# A minibinder against an SMI1/KNR4 family protein

The surface covered by this 66-residue minibinder lies on an SMI1/KNR4 family protein from Flavobacterium alkalisoli. Target strands present F113, V124 and M126, and a target helix adds I135 and M139 beside the polar D131 and Q138. Elsewhere on this surface lie the target's H93, Q94, Y96 and Q97, and a loop bearing E116 and E118. The starting binder meets it mainly through helices 1 and 3.

All structures and outcomes described here are computed predictions, and none has been measured.

Target sequence: MLEDIIDILKKNNIKPEPLFVEEINRFEKSCGVIFPATYKSFLQEMGKGAGHFMLGSDVFHKDIVDLSEGAKELIEENNLPQLPENAYVFWMHQGYQVAWFICNGNPNPDVYFFTEGEGSKDYVIMGTFTDFLDIQLQMSGLK

Starting binder: RSVEYDDRRREQYEQVIEIFRSLAAKNPNVDEEIVEEAEELIEEIAEDGDGEAYALLLQLLIQILQ

Predicted starting complex, target first:
């Protein structure tokens, strides 16, 4: 499912740092949602890190345990609707950008993206979770 | 208006602009209408760090990557 991404990391001499299944299960339970299959694969392959892939973003396990407060603040400050209970914030960047998906059984969900900035009033839908990771490969100079 | 256009955002936005232009130059099959729309968004981003224009440019980038 993420095989192309893993191959790219290997070609760039990056060793992904996985979360183990037991850790993923505990994490999922603590979040109160059922993670999409592609997100579970992301955690299982590189949930603890992946070299400089997505450096500067909060997306790996150590960083994402604190995202809910920051995301809530960003959403409230920008007058966005409160996220539904089955929304999961999987990514933030430098406190001014946030991405989430809806945990509704879709294995590769759409990504909702919001950034602060001039003229920015609402979120956009930015393709699927795997599309989001592909953009991040480009931005990390890996693809 | 809670976040000013700063060095961190400028660097990220300029990076995405460079990526889009590089991919468009390499791929002759990219729709001319997409390129024209992207250039308008790039202008808005470069002028004042327009966040909505950046998000829309990312959407166009996804289209040409697929």

Mutations always refer to the binder. Each candidate is built from, and compared with, the best design so far.

## 1. V3T + L65Y

For V3T + L65Y, the predicted outcome is a loss of affinity. Originally, the binder's loop residue V3 rests against target E116, and its L65, in helix 3, against target I135 and Q138. Both replacements add a hydroxyl, and tyrosine adds bulk. The candidate has no reliable placement, so the cause stays open.

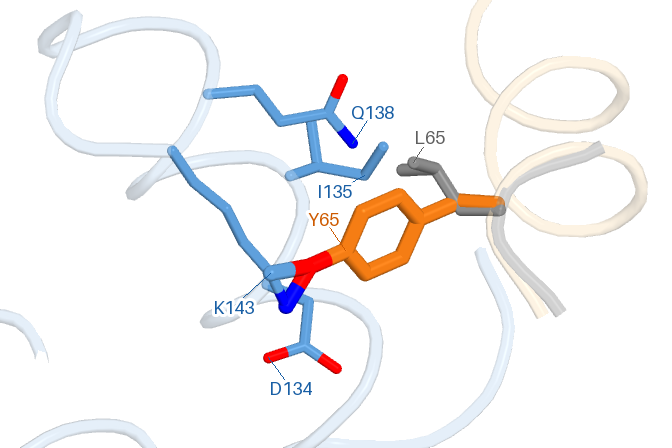
L65Y near target D134, I135, Q138 and K143, with the old side chain gray, the new one orange and target residues blue. Throughout, dashed lines are the polar contacts of just the one model drawn; the text counts only contacts that most of the models share.

## 2. R1N + V3L

R1N + V3L greatly destabilizes the modelled complex. In the starting binder, R1 has no lasting target contact, while V3 touches target E116. The mutations remove a positive charge and enlarge a side chain, but no trustworthy binding geometry emerges to show which matters.

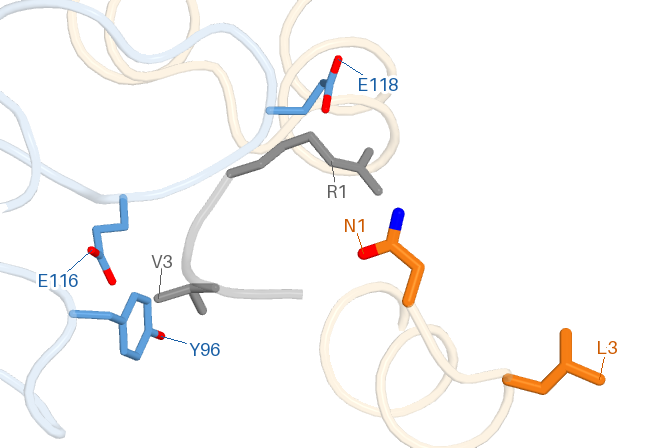
R1N + V3L, overlaid on the earlier design's pose, near target Y96, E116 and E118.

## 3. R1K + R9E

Put simply, R1K + R9E is predicted to make the binder stick far less tightly. Lysine keeps the terminal charge, whereas glutamate reverses that of binder R9, which lies on target Y96 from helix 1. Repulsion from nearby target E116 is conceivable, although the candidate's position is too uncertain to tell.

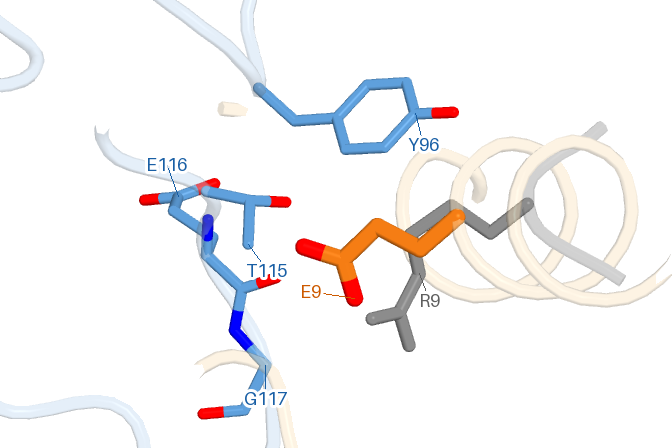
R9E near target Y96, T115, E116 and G117.

## 4. S2K + Q66R

Computationally, the binder carrying S2K + Q66R binds far more favorably than the best design so far. At the binder's C-terminus, a hydrogen bond from Q66 to target D131 becomes a salt bridge from R66. Binder position 2 makes no stable contact before or after, which suggests, without isolating it, that the charge pair matters. Both mutations are carried forward.

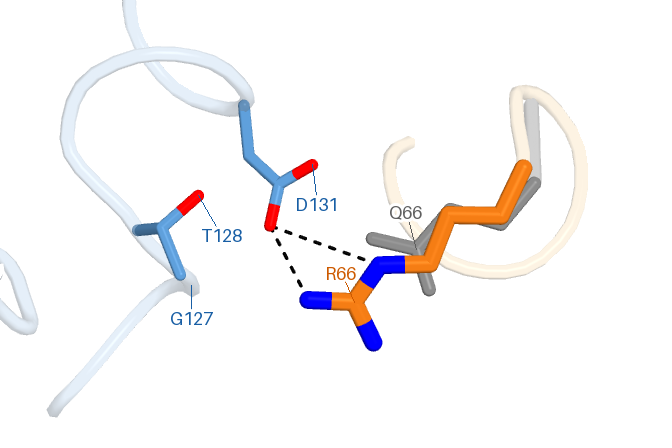
Q66R near target G127, T128 and D131.

## 5. Q12D + Q15T + I19V

After Q12D + Q15T + I19V, the predicted interface is plausibly more stable. All three shorten side chains in helix 1. Binder D12 keeps a hydrogen bond to target Y96 and gains one to H93, giving up target Q97 and M139. Binder T15 loses a hydrogen bond to the backbone of target M139 but still leans on that residue, and binder V19 retains target Q138 and M139.

Shorter side chains may seat this helix better, though their contributions cannot be separated. All three are kept.

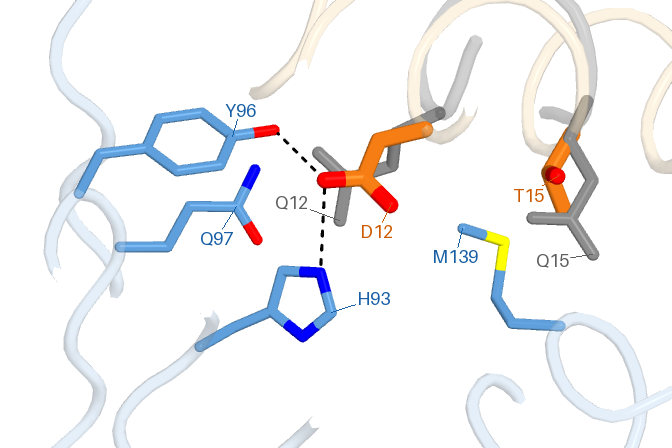
Q12D + Q15T near target H93, Y96, Q97 and M139.

## 6. V3I + L58Q + R66A

Introducing V3I + L58Q + R66A brings a predicted decline in binding. Binder I3 only grazes target Q94. In helix 3, binder Q58 keeps target M126 but loses F113, placing a polar amide on a nonpolar patch, while binder A66 forfeits the salt bridge to target D131. Either loss could account for the decline.

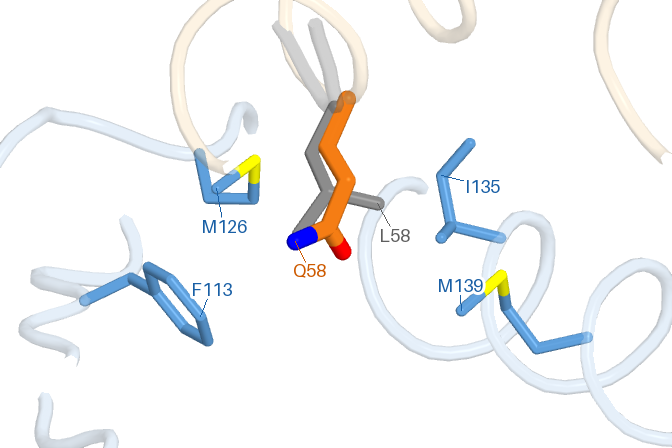
L58Q near target F113, M126, I135 and M139.

## 7. R1K + E52N

For R1K + E52N, the prediction is essentially unchanged affinity. In the best design so far, binder R1 now forms salt bridges with target E77 and E116. K1 instead makes a backbone hydrogen bond with target G95, while binder K2 takes over E116, perhaps compensating. In helix 3, binder N52 turns a glancing contact into a backbone hydrogen bond with target S120.

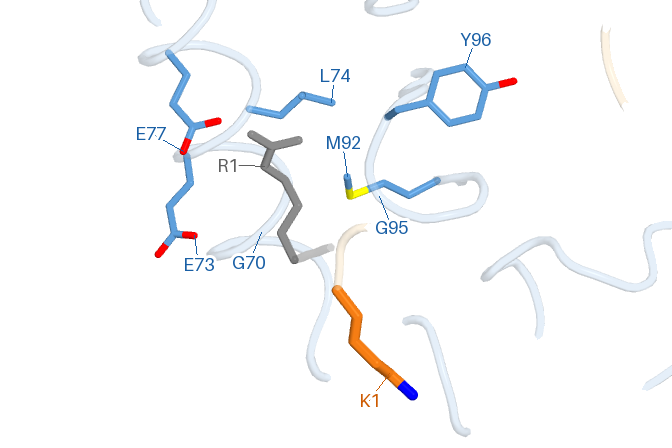
R1K near target G70, E73, L74, E77, M92, G95 and Y96.

## 8. L23F + Q59I

L23F + Q59I leaves the modelled complex about as stable as before. In helix 1, binder F23 has less contact with target Q138 than leucine does. In helix 3, binder I59 still covers target V124 and M126 but cannot form glutamine's hydrogen bond to the target I125 backbone, which therefore seems dispensable here.

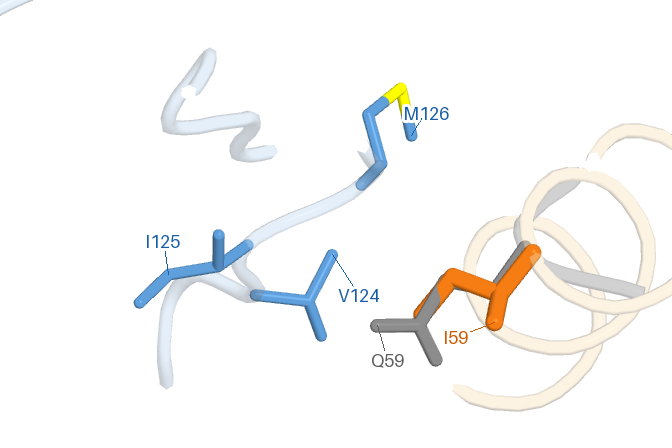
Q59I near target V124, I125 and M126.

## 9. K2N + Y13M

With K2N + Y13M, the binder is expected to stick much as before. Binder position 2 stays free of lasting contacts, and M13, in helix 1, gives up only tyrosine's light touch on target E116 and G117. Both positions appear peripheral.

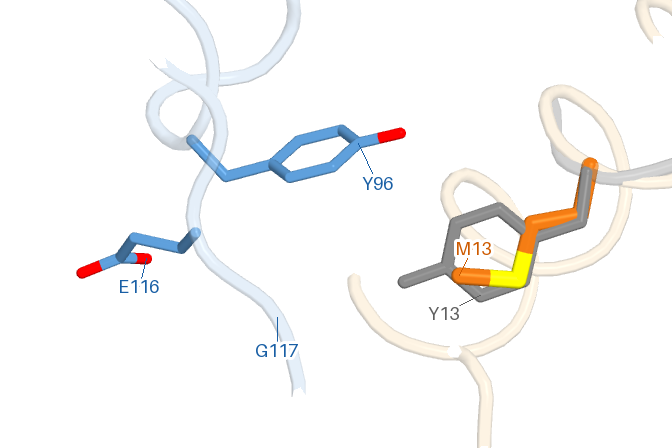
Y13M near target Y96, E116 and G117.

## 10. K2F + E52L

Computationally, the binder carrying K2F + E52L binds comparably to the best design so far. Binder F2 finds no steady partner. Like glutamate, binder L52 merely skims target E118, G119 and S120, now also brushing V124. The added nonpolar surface probably buries too little to help.

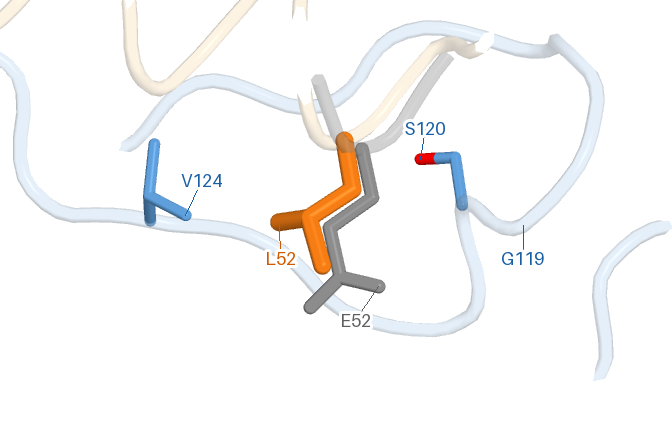
E52L near target G119, S120 and V124.

## 11. R1N + L58F

The modelled interface after R1N + L58F is plausibly less stable. Binder N1 loses the salt bridges to target E77 and E116. Binder F58 keeps target F113 and M126 and reaches I135 and M139, but binder Q59 slips off target M126 and binder L65 off target D134. Lost charge pairing, crowding by the ring, or both may outweigh the new contacts.

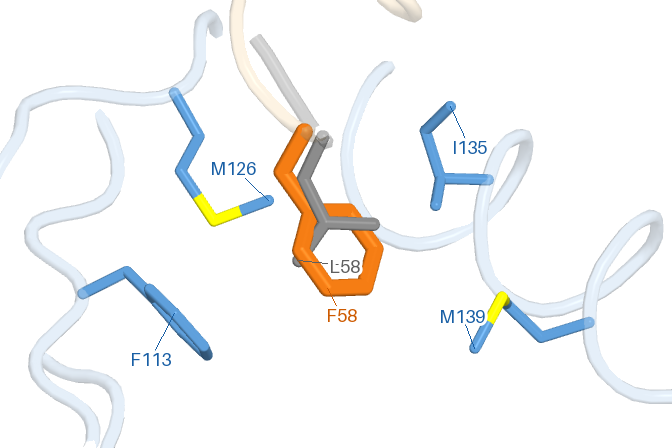
L58F near target F113, M126, I135 and M139.

## 12. R9N + D48Y

Introducing R9N + D48Y gives no real shift in predicted binding. Binder N9 stays against target Y96 but loses arginine's salt bridge to target E116, so that pairing appears optional. In helix 2, binder Y48 makes as little contact with target E118 as aspartate does.

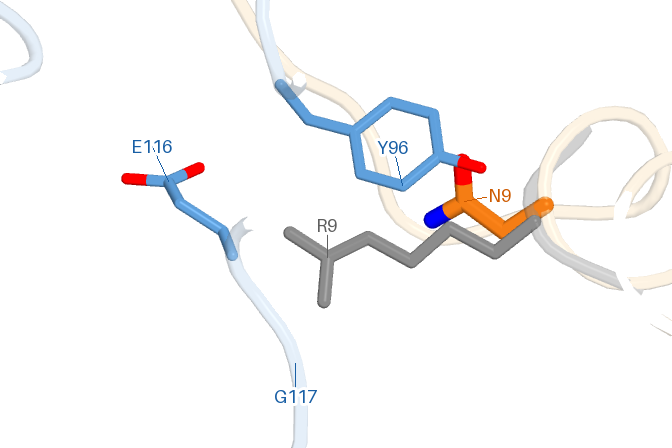
R9N near target Y96, E116 and G117.

## 13. R1Y + V19Y

For R1Y + V19Y, the predicted outcome is a large loss of affinity. Tyrosine removes the charge that binder R1 offers target E77 and E116, and adds bulk where binder V19 meets target Q138 and M139. Either could be disruptive, but the candidate settles into no dependable pose that would show how.

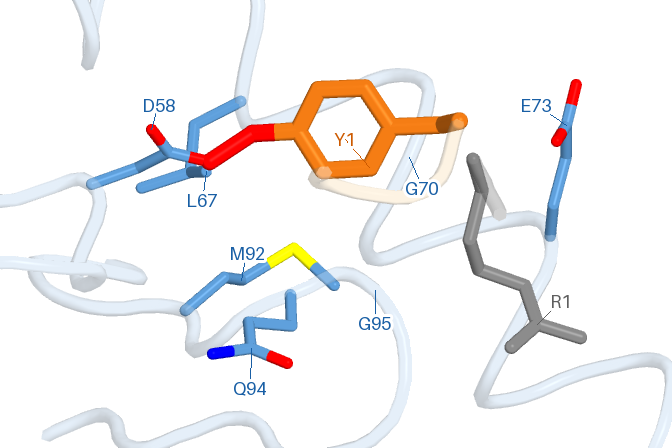
R1Y near target D58, L67, G70, E73, M92, Q94 and G95.

## 14. T15K + G51A + I62V

T15K + G51A + I62V leaves the computed stability of the complex about the same. Binder K15 still contacts target M139. In helix 3, binder A51 preserves the backbone hydrogen bond with target E118 and adds contact with G117, while binder V62 keeps target M126 and D131 and adds I135. These changes seem to fit the available space.

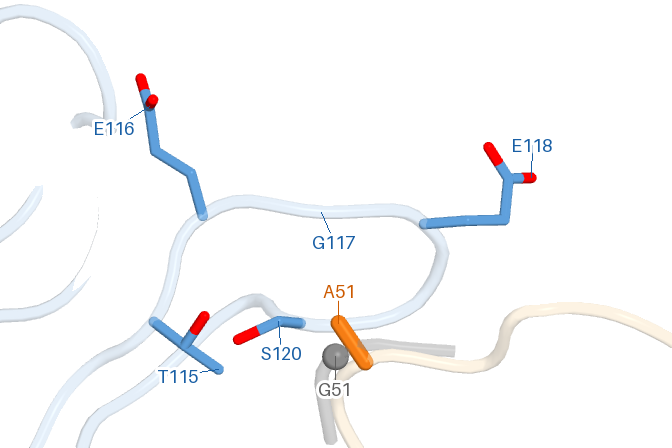
G51A near target T115, E116, G117, E118 and S120.

## 15. V3N + G51Y

Put simply, V3N + G51Y makes the binder stick less tightly in the prediction. Binder position 3 has no lasting contact either way. Binder Y51 retains the backbone bond with target E118 and presses against target Y96, T115 and G117. A site that accepts alanine may be strained by a ring, though the contacts alone do not explain the decline.

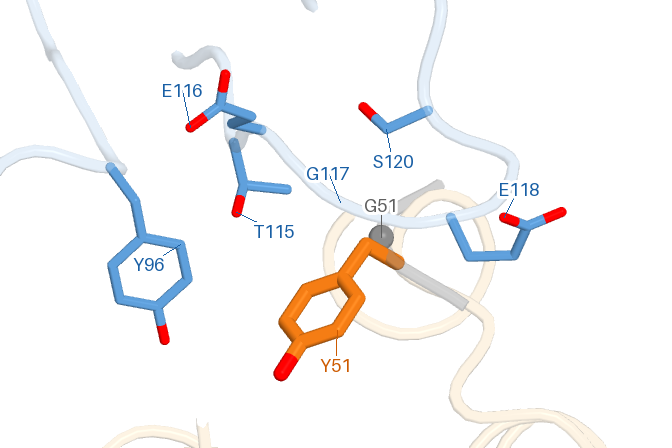
G51Y near target Y96, T115, E116, G117, E118 and S120.

## 16. Y13W + R66E

Computationally, the binder carrying Y13W + R66E binds less favorably than the best design so far. Binder W13 loses only faint contacts with target E116 and G117, as methionine does without penalty. Binder E66 replaces the salt bridge with a negative charge beside target D131, making repulsion the likelier explanation.

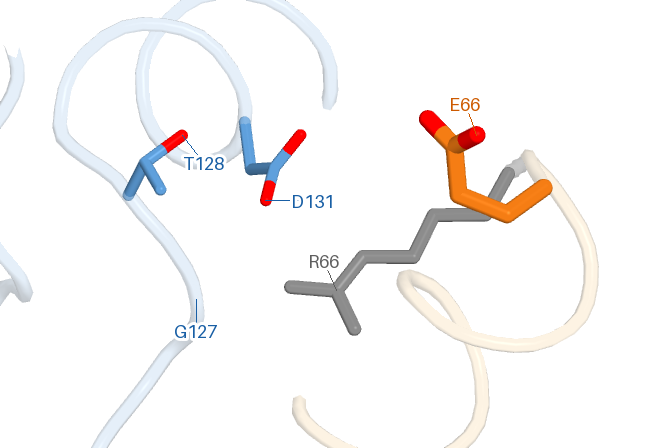
R66E near target G127, T128 and D131.

## 17. V3I + E52S

After V3I + E52S, the predicted interface is plausibly as stable as before. Binder I3 gains contact with target Q94, and binder S52 grazes target E118, G119 and S120 as glutamate does. The tolerance of V3I here suggests that the decline in candidate 6 comes from its other mutations.

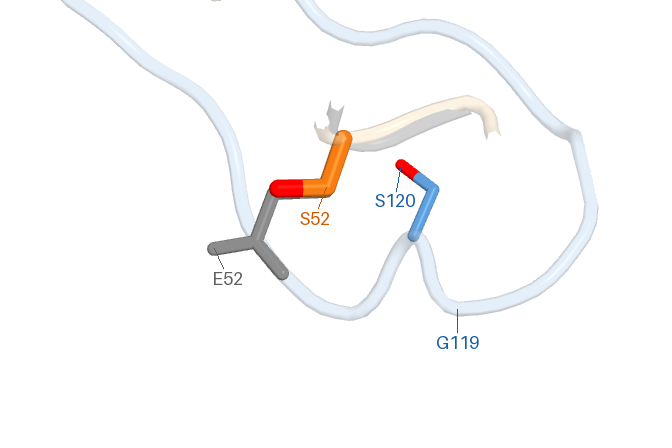
E52S near target G119 and S120.

## 18. E4A + V16A

Introducing E4A + V16A brings a predicted improvement in binding. In the binder's N-terminal loop, E4 has no steady partner, whereas A4 nestles against target Q94 and forms a backbone hydrogen bond with it. In helix 1, binder A16 keeps valine's contact with target M139, and elsewhere binder Y54 trades target F113 for a hydrogen bond to Q97. The smaller side chains may allow a closer approach, though neither is tested alone. Both are kept.

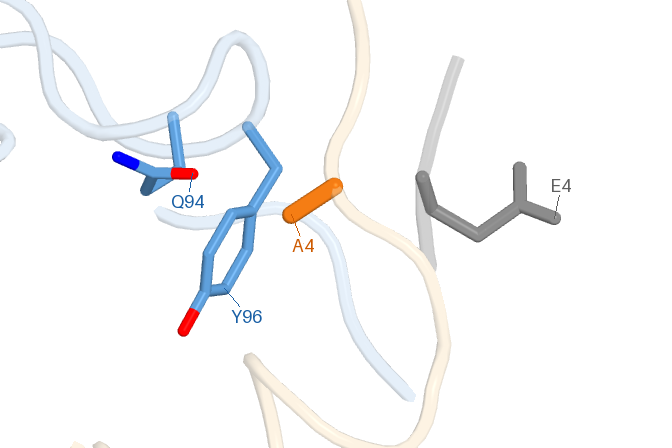
E4A near target Q94 and Y96.

## The final design

The best design overall carries S2K + E4A + Q12D + Q15T + V16A + I19V + Q66R. It is predicted to bind far better than the starting design, with a confidently modelled interface.

Final binder: RKVAYDDRRREDYETAIEVFRSLAAKNPNVDEEIVEEAEELIEEIAEDGDGEAYALLLQLLIQILR

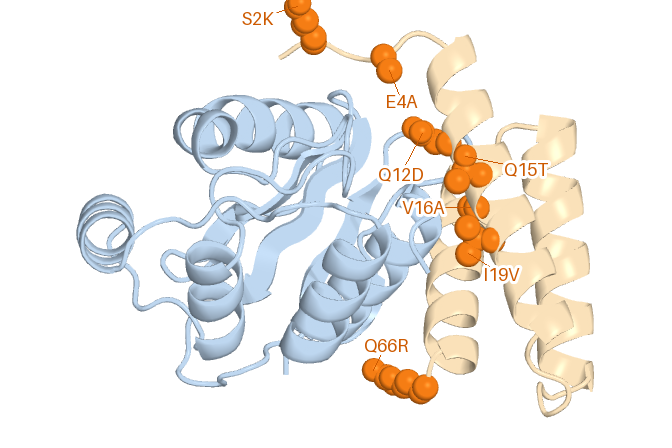
The final complex, with the target pale blue, the binder pale orange and side chains that differ from the start as orange spheres.

## What this target asks of a binder

The predictions favor a nonpolar face on helix 3, with binder A55, L58, L61, I62 and L65 covering target F113, M126 and I135. On helix 1, they favor compact side chains at binder positions 15, 16 and 19 around target M139, although lysine is tolerated at 15. Binder D12 supplies hydrogen bonds to target H93 and Y96, and a small residue at binder position 4 suits backbone pairing with target Q94.

Positive charge is favored at both ends of the binder: arginine at 66 for target D131, and arginine or lysine at 1 near target E77 and E116. Binder positions 2 and 52 accept varied chemistry.

The changes to avoid are inferred from combined mutations. Predicted binding falls in candidates with an uncharged binder residue 1, an acid at 9 or 66, alanine at 66, glutamine or phenylalanine at 58, or tyrosine at 19, 51 or 65.